# A minibinder interface on an AAA family ATPase from Rothia

The target, an AAA family ATPase from Rothia or possibly one domain of it, had the sequence: MITLVTGAPASGKSTYVRYHAKPGDVIIDLDKIKEFARGDEKLAARLRTAFENRMHTLTQDVWVVRTLTNPADRELYIRRHHVARVVELRAPGEILHSRARGRGDSQEVHEVIDRWLDQNPEMGSTPER

The starting design was a 63-residue minibinder: MSAKEIVKETIEMVYGKEGLKKISEEIIDEAAKKLKEEMKKNKDIMYHRYFVMKVVREKLKEQ

Structure prediction before any mutation:
């Protein structure tokens, strides 16, 4: 089963996967690939994409971590890659920006947070504070 | 999948079919041997593919 974990930068996507994935599950998370592919970011991104294109052939449960800011791009991703379940993580914008500052993230990351919140407003689905 | 199949698949994913043809069988066999040992230590299949490319690139530089 393929689960997409999506949300703004700093929304806790990788942490969610760490707590819910079981031994033997496949985790496709570019940040984790970069941890062992230190300084080899082009190869890390290529490997992630290659795995995304083949993950529907796996018998294991798969967890995919992606921001996917644009909702239309997210829907296309879900259909193209046979995503069976979507987990959307949300946090208040102030919390997201505070976490990104604490991590030393670039201004570009803060801009992605703002765009994500703008394109993915809460529409009565989940009360957030 | 066997270690050798993983090595060939990984090379094809990164270098394409034409790139795979340019990689000697000796390099493929050595990468597969090293991958087999690494698979005992680490079960992460994403790490295995990165490890393959690390070994292959190192061997290409030695030639």

The site on the target combined hydrophobic helix residues (I33, F36, A37, L43, L47, A50, F51) with strand residues V26 to I28 and loop residue L58, alongside the charged D40, R46 and R54. The binder met it with helices 1 and 4. All structures and binding effects described here were computed, and none was measured.

Each trial mutated the current lead, meaning the best design so far. Residues below belong to the binder unless marked as the target's.

## The target's hydrophobic face

Trial 1 combined G to E at position 16 with M to F at position 46, and showed a predicted loss of affinity relative to the starting design. Loop residue G16 had made no steady contact, whereas M46 had rested against target I33 and F51. The variant could not be placed reliably, leaving the cause unresolved.

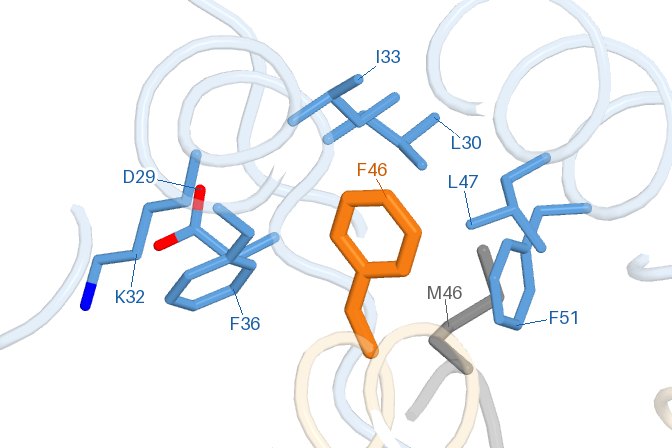
M to F at position 46 near target I33 and F51, with the old side chain gray, the new one orange and target residues blue. The close-ups each come from a single predicted structure, whose polar contacts are dashed; the text goes by what most predictions agree on, which may be fewer bonds.

In trial 2, the form with M to Q at position 13 was predicted to perform worse than the current lead. M13 had lain against target A50 and R54. No dependable pose emerged, but a polar amide plausibly suited this spot less than a hydrophobic side chain.

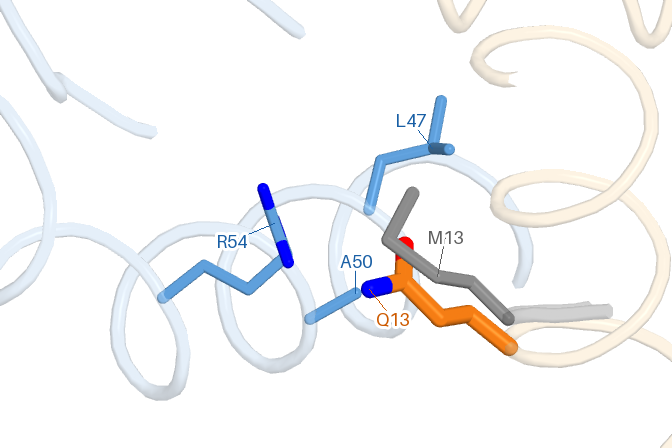
M to Q at position 13, beside target A50 and R54.

Trial 3 made Y to V at position 50 and M to N at position 53, giving a far weaker binder by the model's reckoning. Y50 had covered target F36, A37 and L43, the last shared with M53. Shortening both probably stripped away hydrophobic packing, although the new arrangement was uncertain.

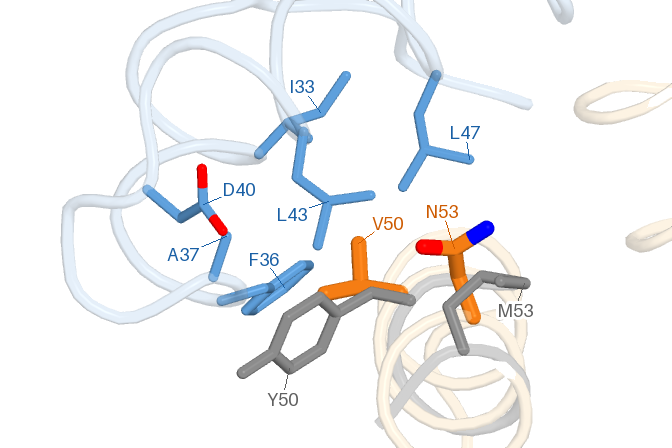
Y to V at position 50 and M to N at position 53, with target F36, A37 and L43.

Trial 4 paired Y to F at position 47 with R to L at position 57, and computed affinity fell. Y47 had leaned on target F36, and R57 had formed a salt bridge with target D40. Leucine could not keep that bridge, but without a trustworthy structure neither mutation could be singled out.

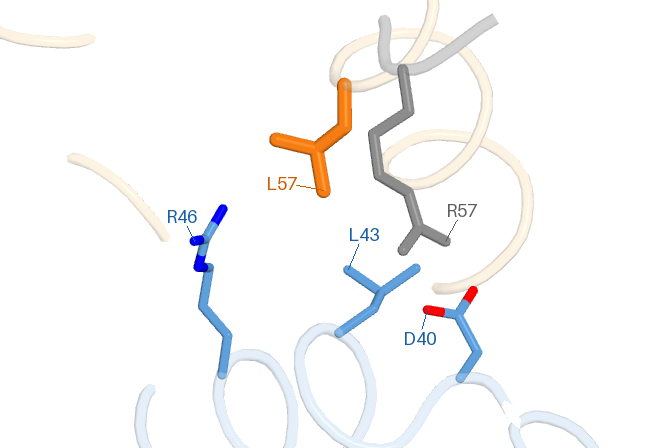
R to L at position 57, near target D40, L43 and R46.

With I to S at position 45, the form in trial 5 fared worse in prediction than the current lead. I45 had packed against target V26 and F51, while serine only grazed target D25. The binder shifted, bringing M13 to target L58 and Y50 to target L47, which apparently did not compensate for the lost hydrophobic contact.

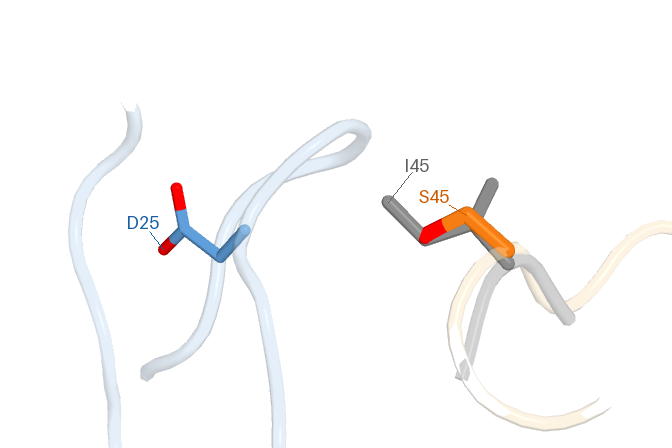
I to S at position 45 near target D25, with the old binder laid onto the new pose.

## Target F36, F51 and the surrounding charges

Trial 6 introduced M to F at position 13 and R to Y at position 49, and the model judged the variant a weaker binder. M13 had contacted target A50 and R54, and R49 target F51. Where the two new rings would sit remained unclear, and the starting design stayed the current lead.

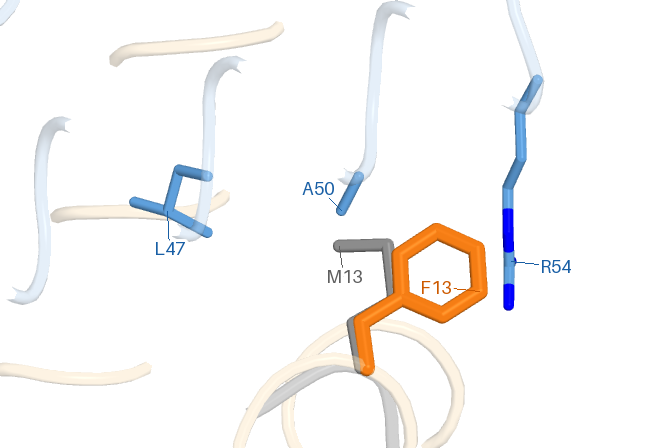
M to F at position 13 near target A50 and R54, with the variant laid onto the earlier pose.

Trial 7 joined M to F at position 13 with Y to E at position 15, and showed a predicted gain in affinity. F13 left target A50 for target F51 and L58, kept its packing on target R54 and added a backbone hydrogen bond to it. Y15 had lacked a steady partner, whereas E15 formed a salt bridge with target R46. Either aromatic packing or charge pairing could have contributed, and both mutations were carried forward.

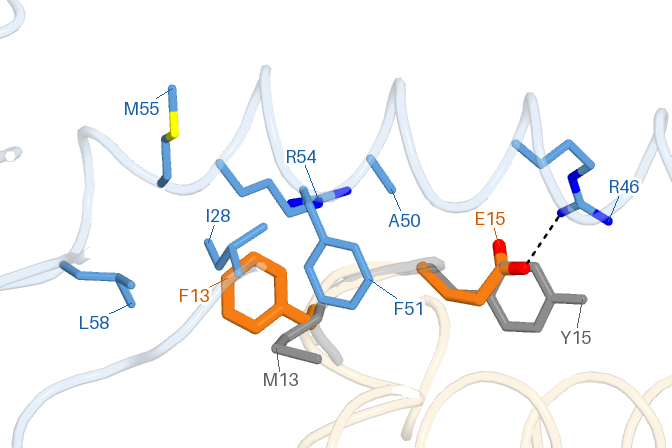
M to F at position 13 and Y to E at position 15 near target R46, F51, R54 and L58, with the old binder laid onto the new pose.

In trial 8, the form with Y to F at position 47 was predicted to perform far better than the current lead. Both rings lay against target F36, so the contact itself did not explain the gain, though the hydroxyl may have been costly in a nonpolar setting. I45 and M46 also picked up contact with target V26. F47 was kept.

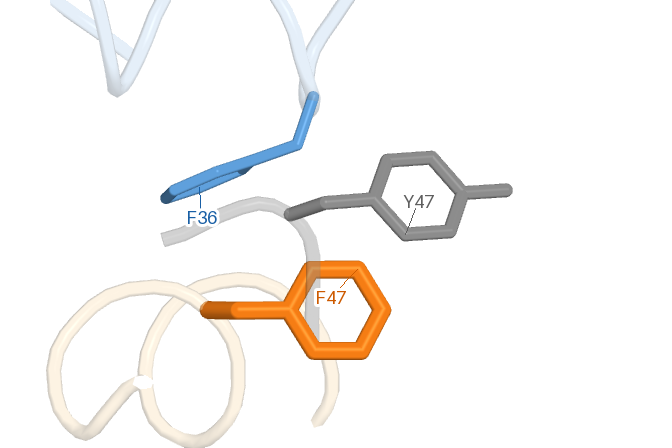
Y to F at position 47, beside target F36.

Trial 9 made R to A at position 49 and R to E at position 57, yielding a stronger binder according to the model. Alanine preserved the contact with target F51. Position 57 exchanged its salt bridge with target D40 for a like-charge approach, but K54 took over the bridge and touched target L43, while M46 reached target I28. These adjustments may have outweighed the repulsion, and both mutations entered the current lead.

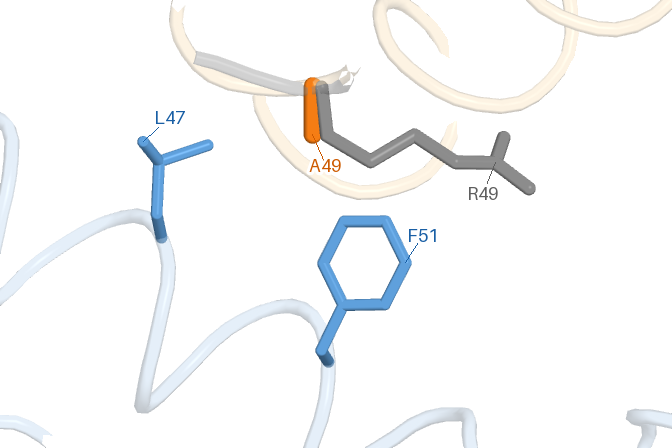
R to A at position 49, with target L47 and F51.

Trial 10 combined I to L at position 45 with F to Y at position 47, and showed a large predicted loss of affinity. I45 had packed against target G24 and V26, which leucine merely brushed, and Y47 still met target F36. The restored hydroxyl was a likely contributor given trial 8, though its effect was not isolated here.

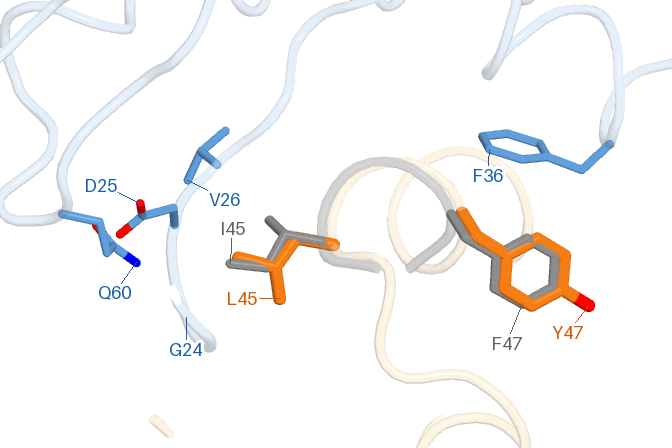
I to L at position 45 and F to Y at position 47, with target G24, V26 and F36.

## The contact face of helix 1

With E to Q at position 9 and F to Y at position 13, the form in trial 11 was computed to perform about on a par with the current lead, which was retained. Position 9 only skimmed target L58 in either form. Y13 kept target F51 and R54, trading contact with target L58 for a hydrogen bond to target T57, which suggested that either ring could serve.

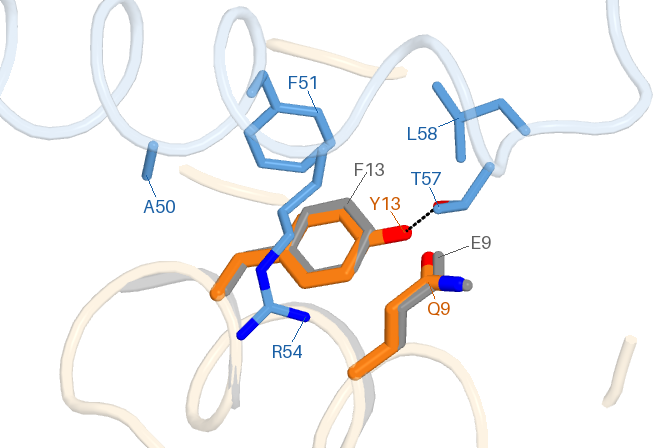
E to Q at position 9 and F to Y at position 13, with target F51, R54, T57 and L58.

Trial 12 introduced V to G at position 14 and E to M at position 57, and the model rated the variant far weaker. V14 had lightly touched target R46, L47 and A50, and E57 had sat near target D40. No reliable complex was obtained, although glycine may have destabilized helix 1.

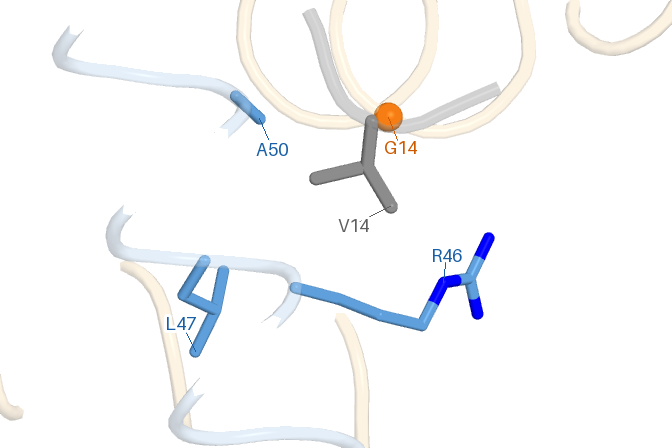
V to G at position 14 near target R46, L47 and A50, with the variant laid onto the earlier pose.

## Helix 4 and the preceding loop

In trial 13, M to Y at position 53 brought a steep drop in predicted affinity. Tyrosine kept methionine's contact with target L43 and added target L47, but E12 lost its salt bridge with target R54. The bulkier ring may have disturbed how the binder was seated.

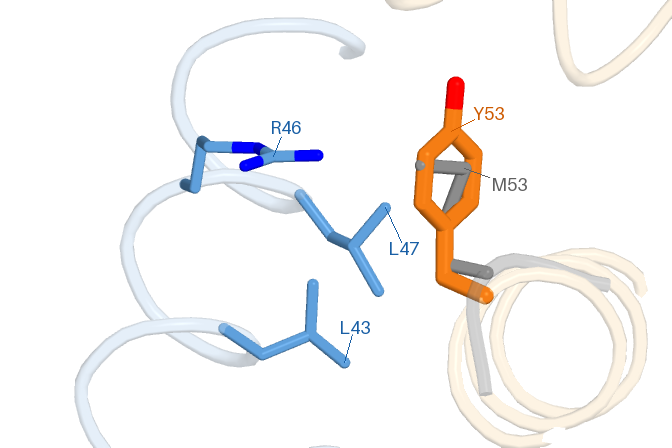
M to Y at position 53, with target L43 and L47.

Trial 14 tested M to F at position 46 alone, a form expected to perform far worse than the current lead. M46 had nestled among target I28, I33, L47 and F51. Phenylalanine exchanged target I28 for target R48, while E12 and F13 lost their respective links to target R54 and L58. The pocket seemed to suit a flexible chain better than a rigid ring.

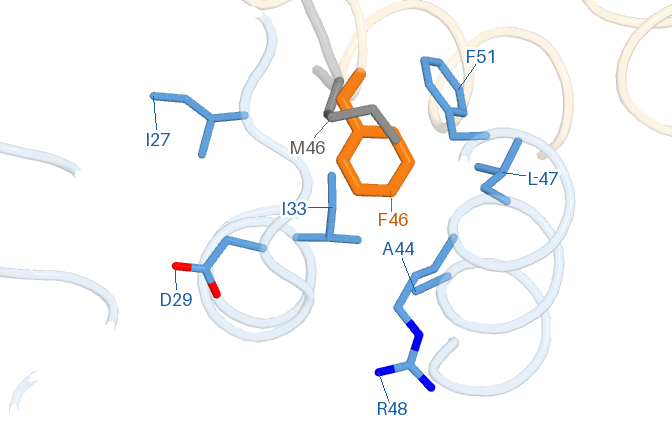
M to F at position 46, among target I33, L47, R48 and F51.

Trial 15 made D to V at position 44 and I to Y at position 45, producing a much weaker binder in the model. Loop residue D44 had scarcely reached target F36, while I45 had rested on target G24 and V26. Tyrosine may have been too large there, but no credible pose was available to check this.

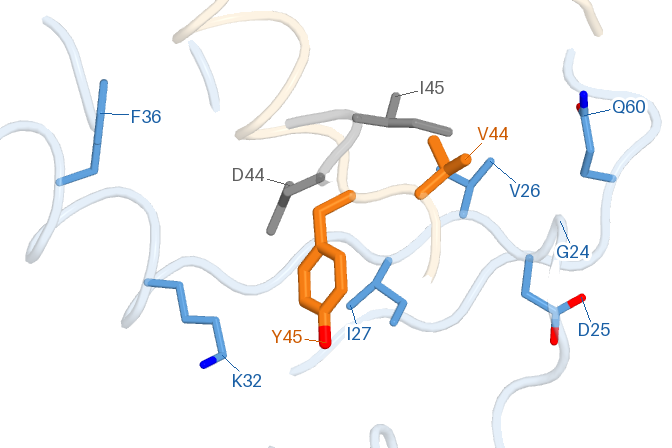
D to V at position 44 and I to Y at position 45, near target G24, V26 and F36.

## Target R46, R54 and the pocket at I28

In trial 16, the binder carrying E to Q at position 15 lost predicted affinity relative to the current lead. The salt bridge with target R46 disappeared, glutamine found no lasting partner, and M46 slipped from target I28. Since the two side chains are similar in size, the charge probably mattered.

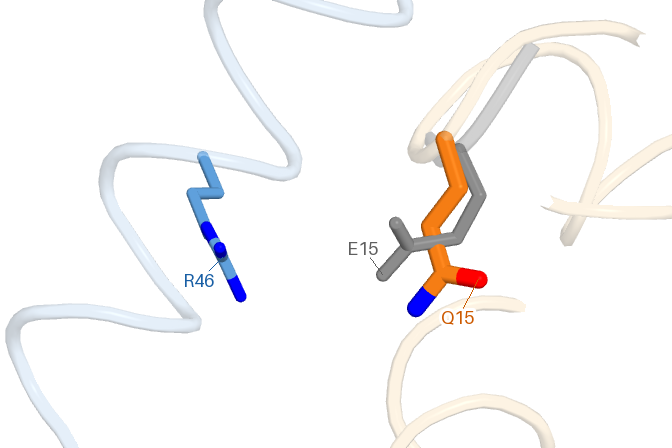
E to Q at position 15, beside target R46.

With F to L at position 13, the form in trial 17 did far worse in prediction. Of target F51, R54 and L58, leucine retained only R54, whose salt bridge passed from E12 to E9. An aromatic ring appeared necessary to span this patch.

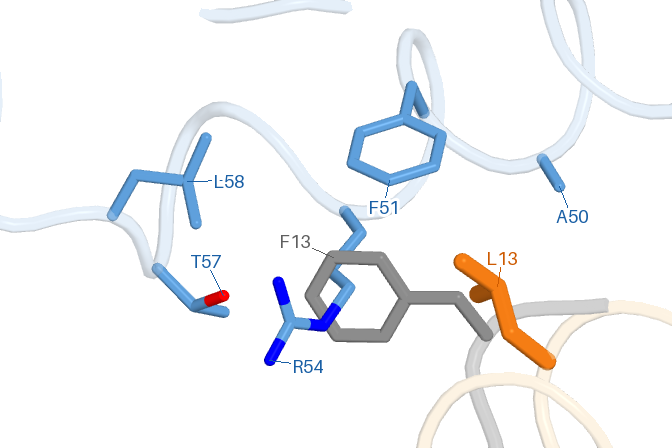
F to L at position 13, with target F51, R54 and L58.

Trial 18 paired E to D at position 15 with M to E at position 46, and the variant was modelled as a far weaker binder. D15 preserved the bridge to target R46. E46 paired with target K32 and touched target I33, F36 and F51, but lost target I28 and L47. A charge in this hydrophobic pocket was the likelier cause, though it was not tested alone.

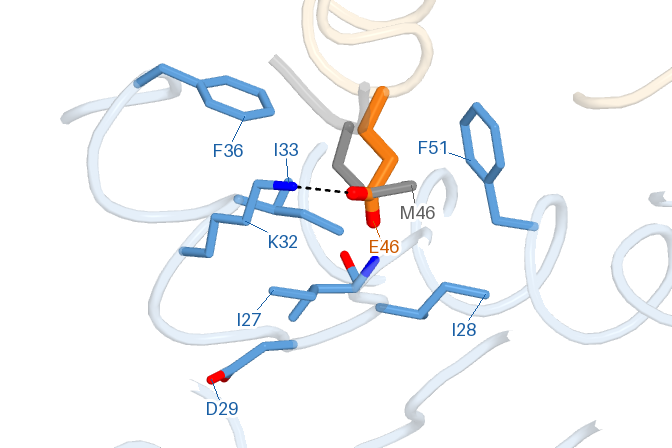
M to E at position 46, with target I28, K32, I33 and F51.

Trial 19 combined E to Y at position 12 with D to Y at position 44, and computed affinity declined. Y12 lay against target R54 in place of a salt bridge. Unlike the marginal D44, Y44 packed against target I27, K32 and F36 and hydrogen-bonded to the target I27 backbone. These additions apparently did not offset the lost bridge and the departure of M46 from target I28.

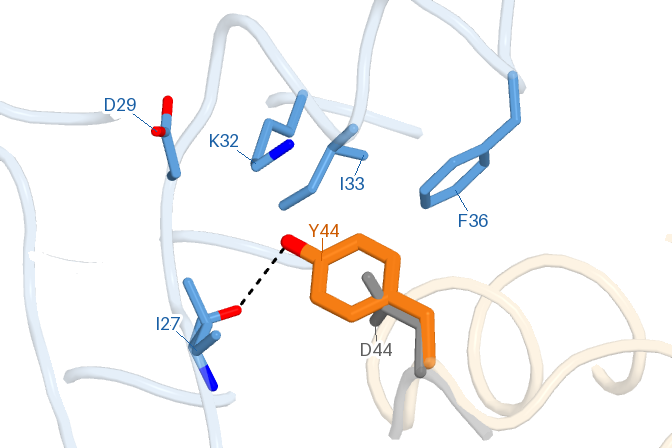
D to Y at position 44, with target I27, K32 and F36.

## The interface as a whole

The best design came from trial 9 and carried F13, E15, F47, A49 and E57. It was predicted to bind far better than the starting design, with a confidently modelled interface, and its sequence was: MSAKEIVKETIEFVEGKEGLKKISEEIIDEAAKKLKEEMKKNKDIMFHAYFVMKVVEEKLKEQ

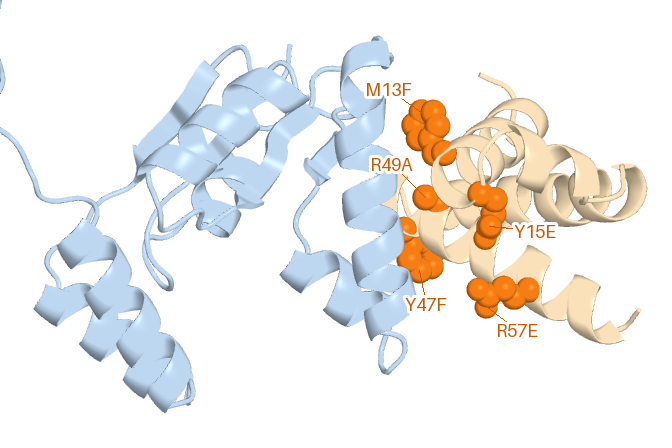
The final complex, with the target pale blue, the binder pale orange and side chains that differ from the start as orange spheres.

On helix 1, the predictions favored an aromatic residue at position 13 against target F51 and R54, flanked by acidic residues at 12 and 15 for target R54 and R46. On helix 4, they favored isoleucine at 45 beside target V26, methionine at 46 among target I28, I33, L47 and F51, and phenylalanine at 47 on target F36. Y50 and M53 covered the area around target L43, and K54 paired with target D40. A49 and E57 were supported only as a pair.

The predictions argued against bulky rings at 46 and 53, leucine or glutamine at 13, serine at 45, a hydroxyl on the ring at 47, and removal of the charge at 15. Paired mutations also cast doubt on a charge at 46, glycine at 14 and smaller residues at 50 and 53.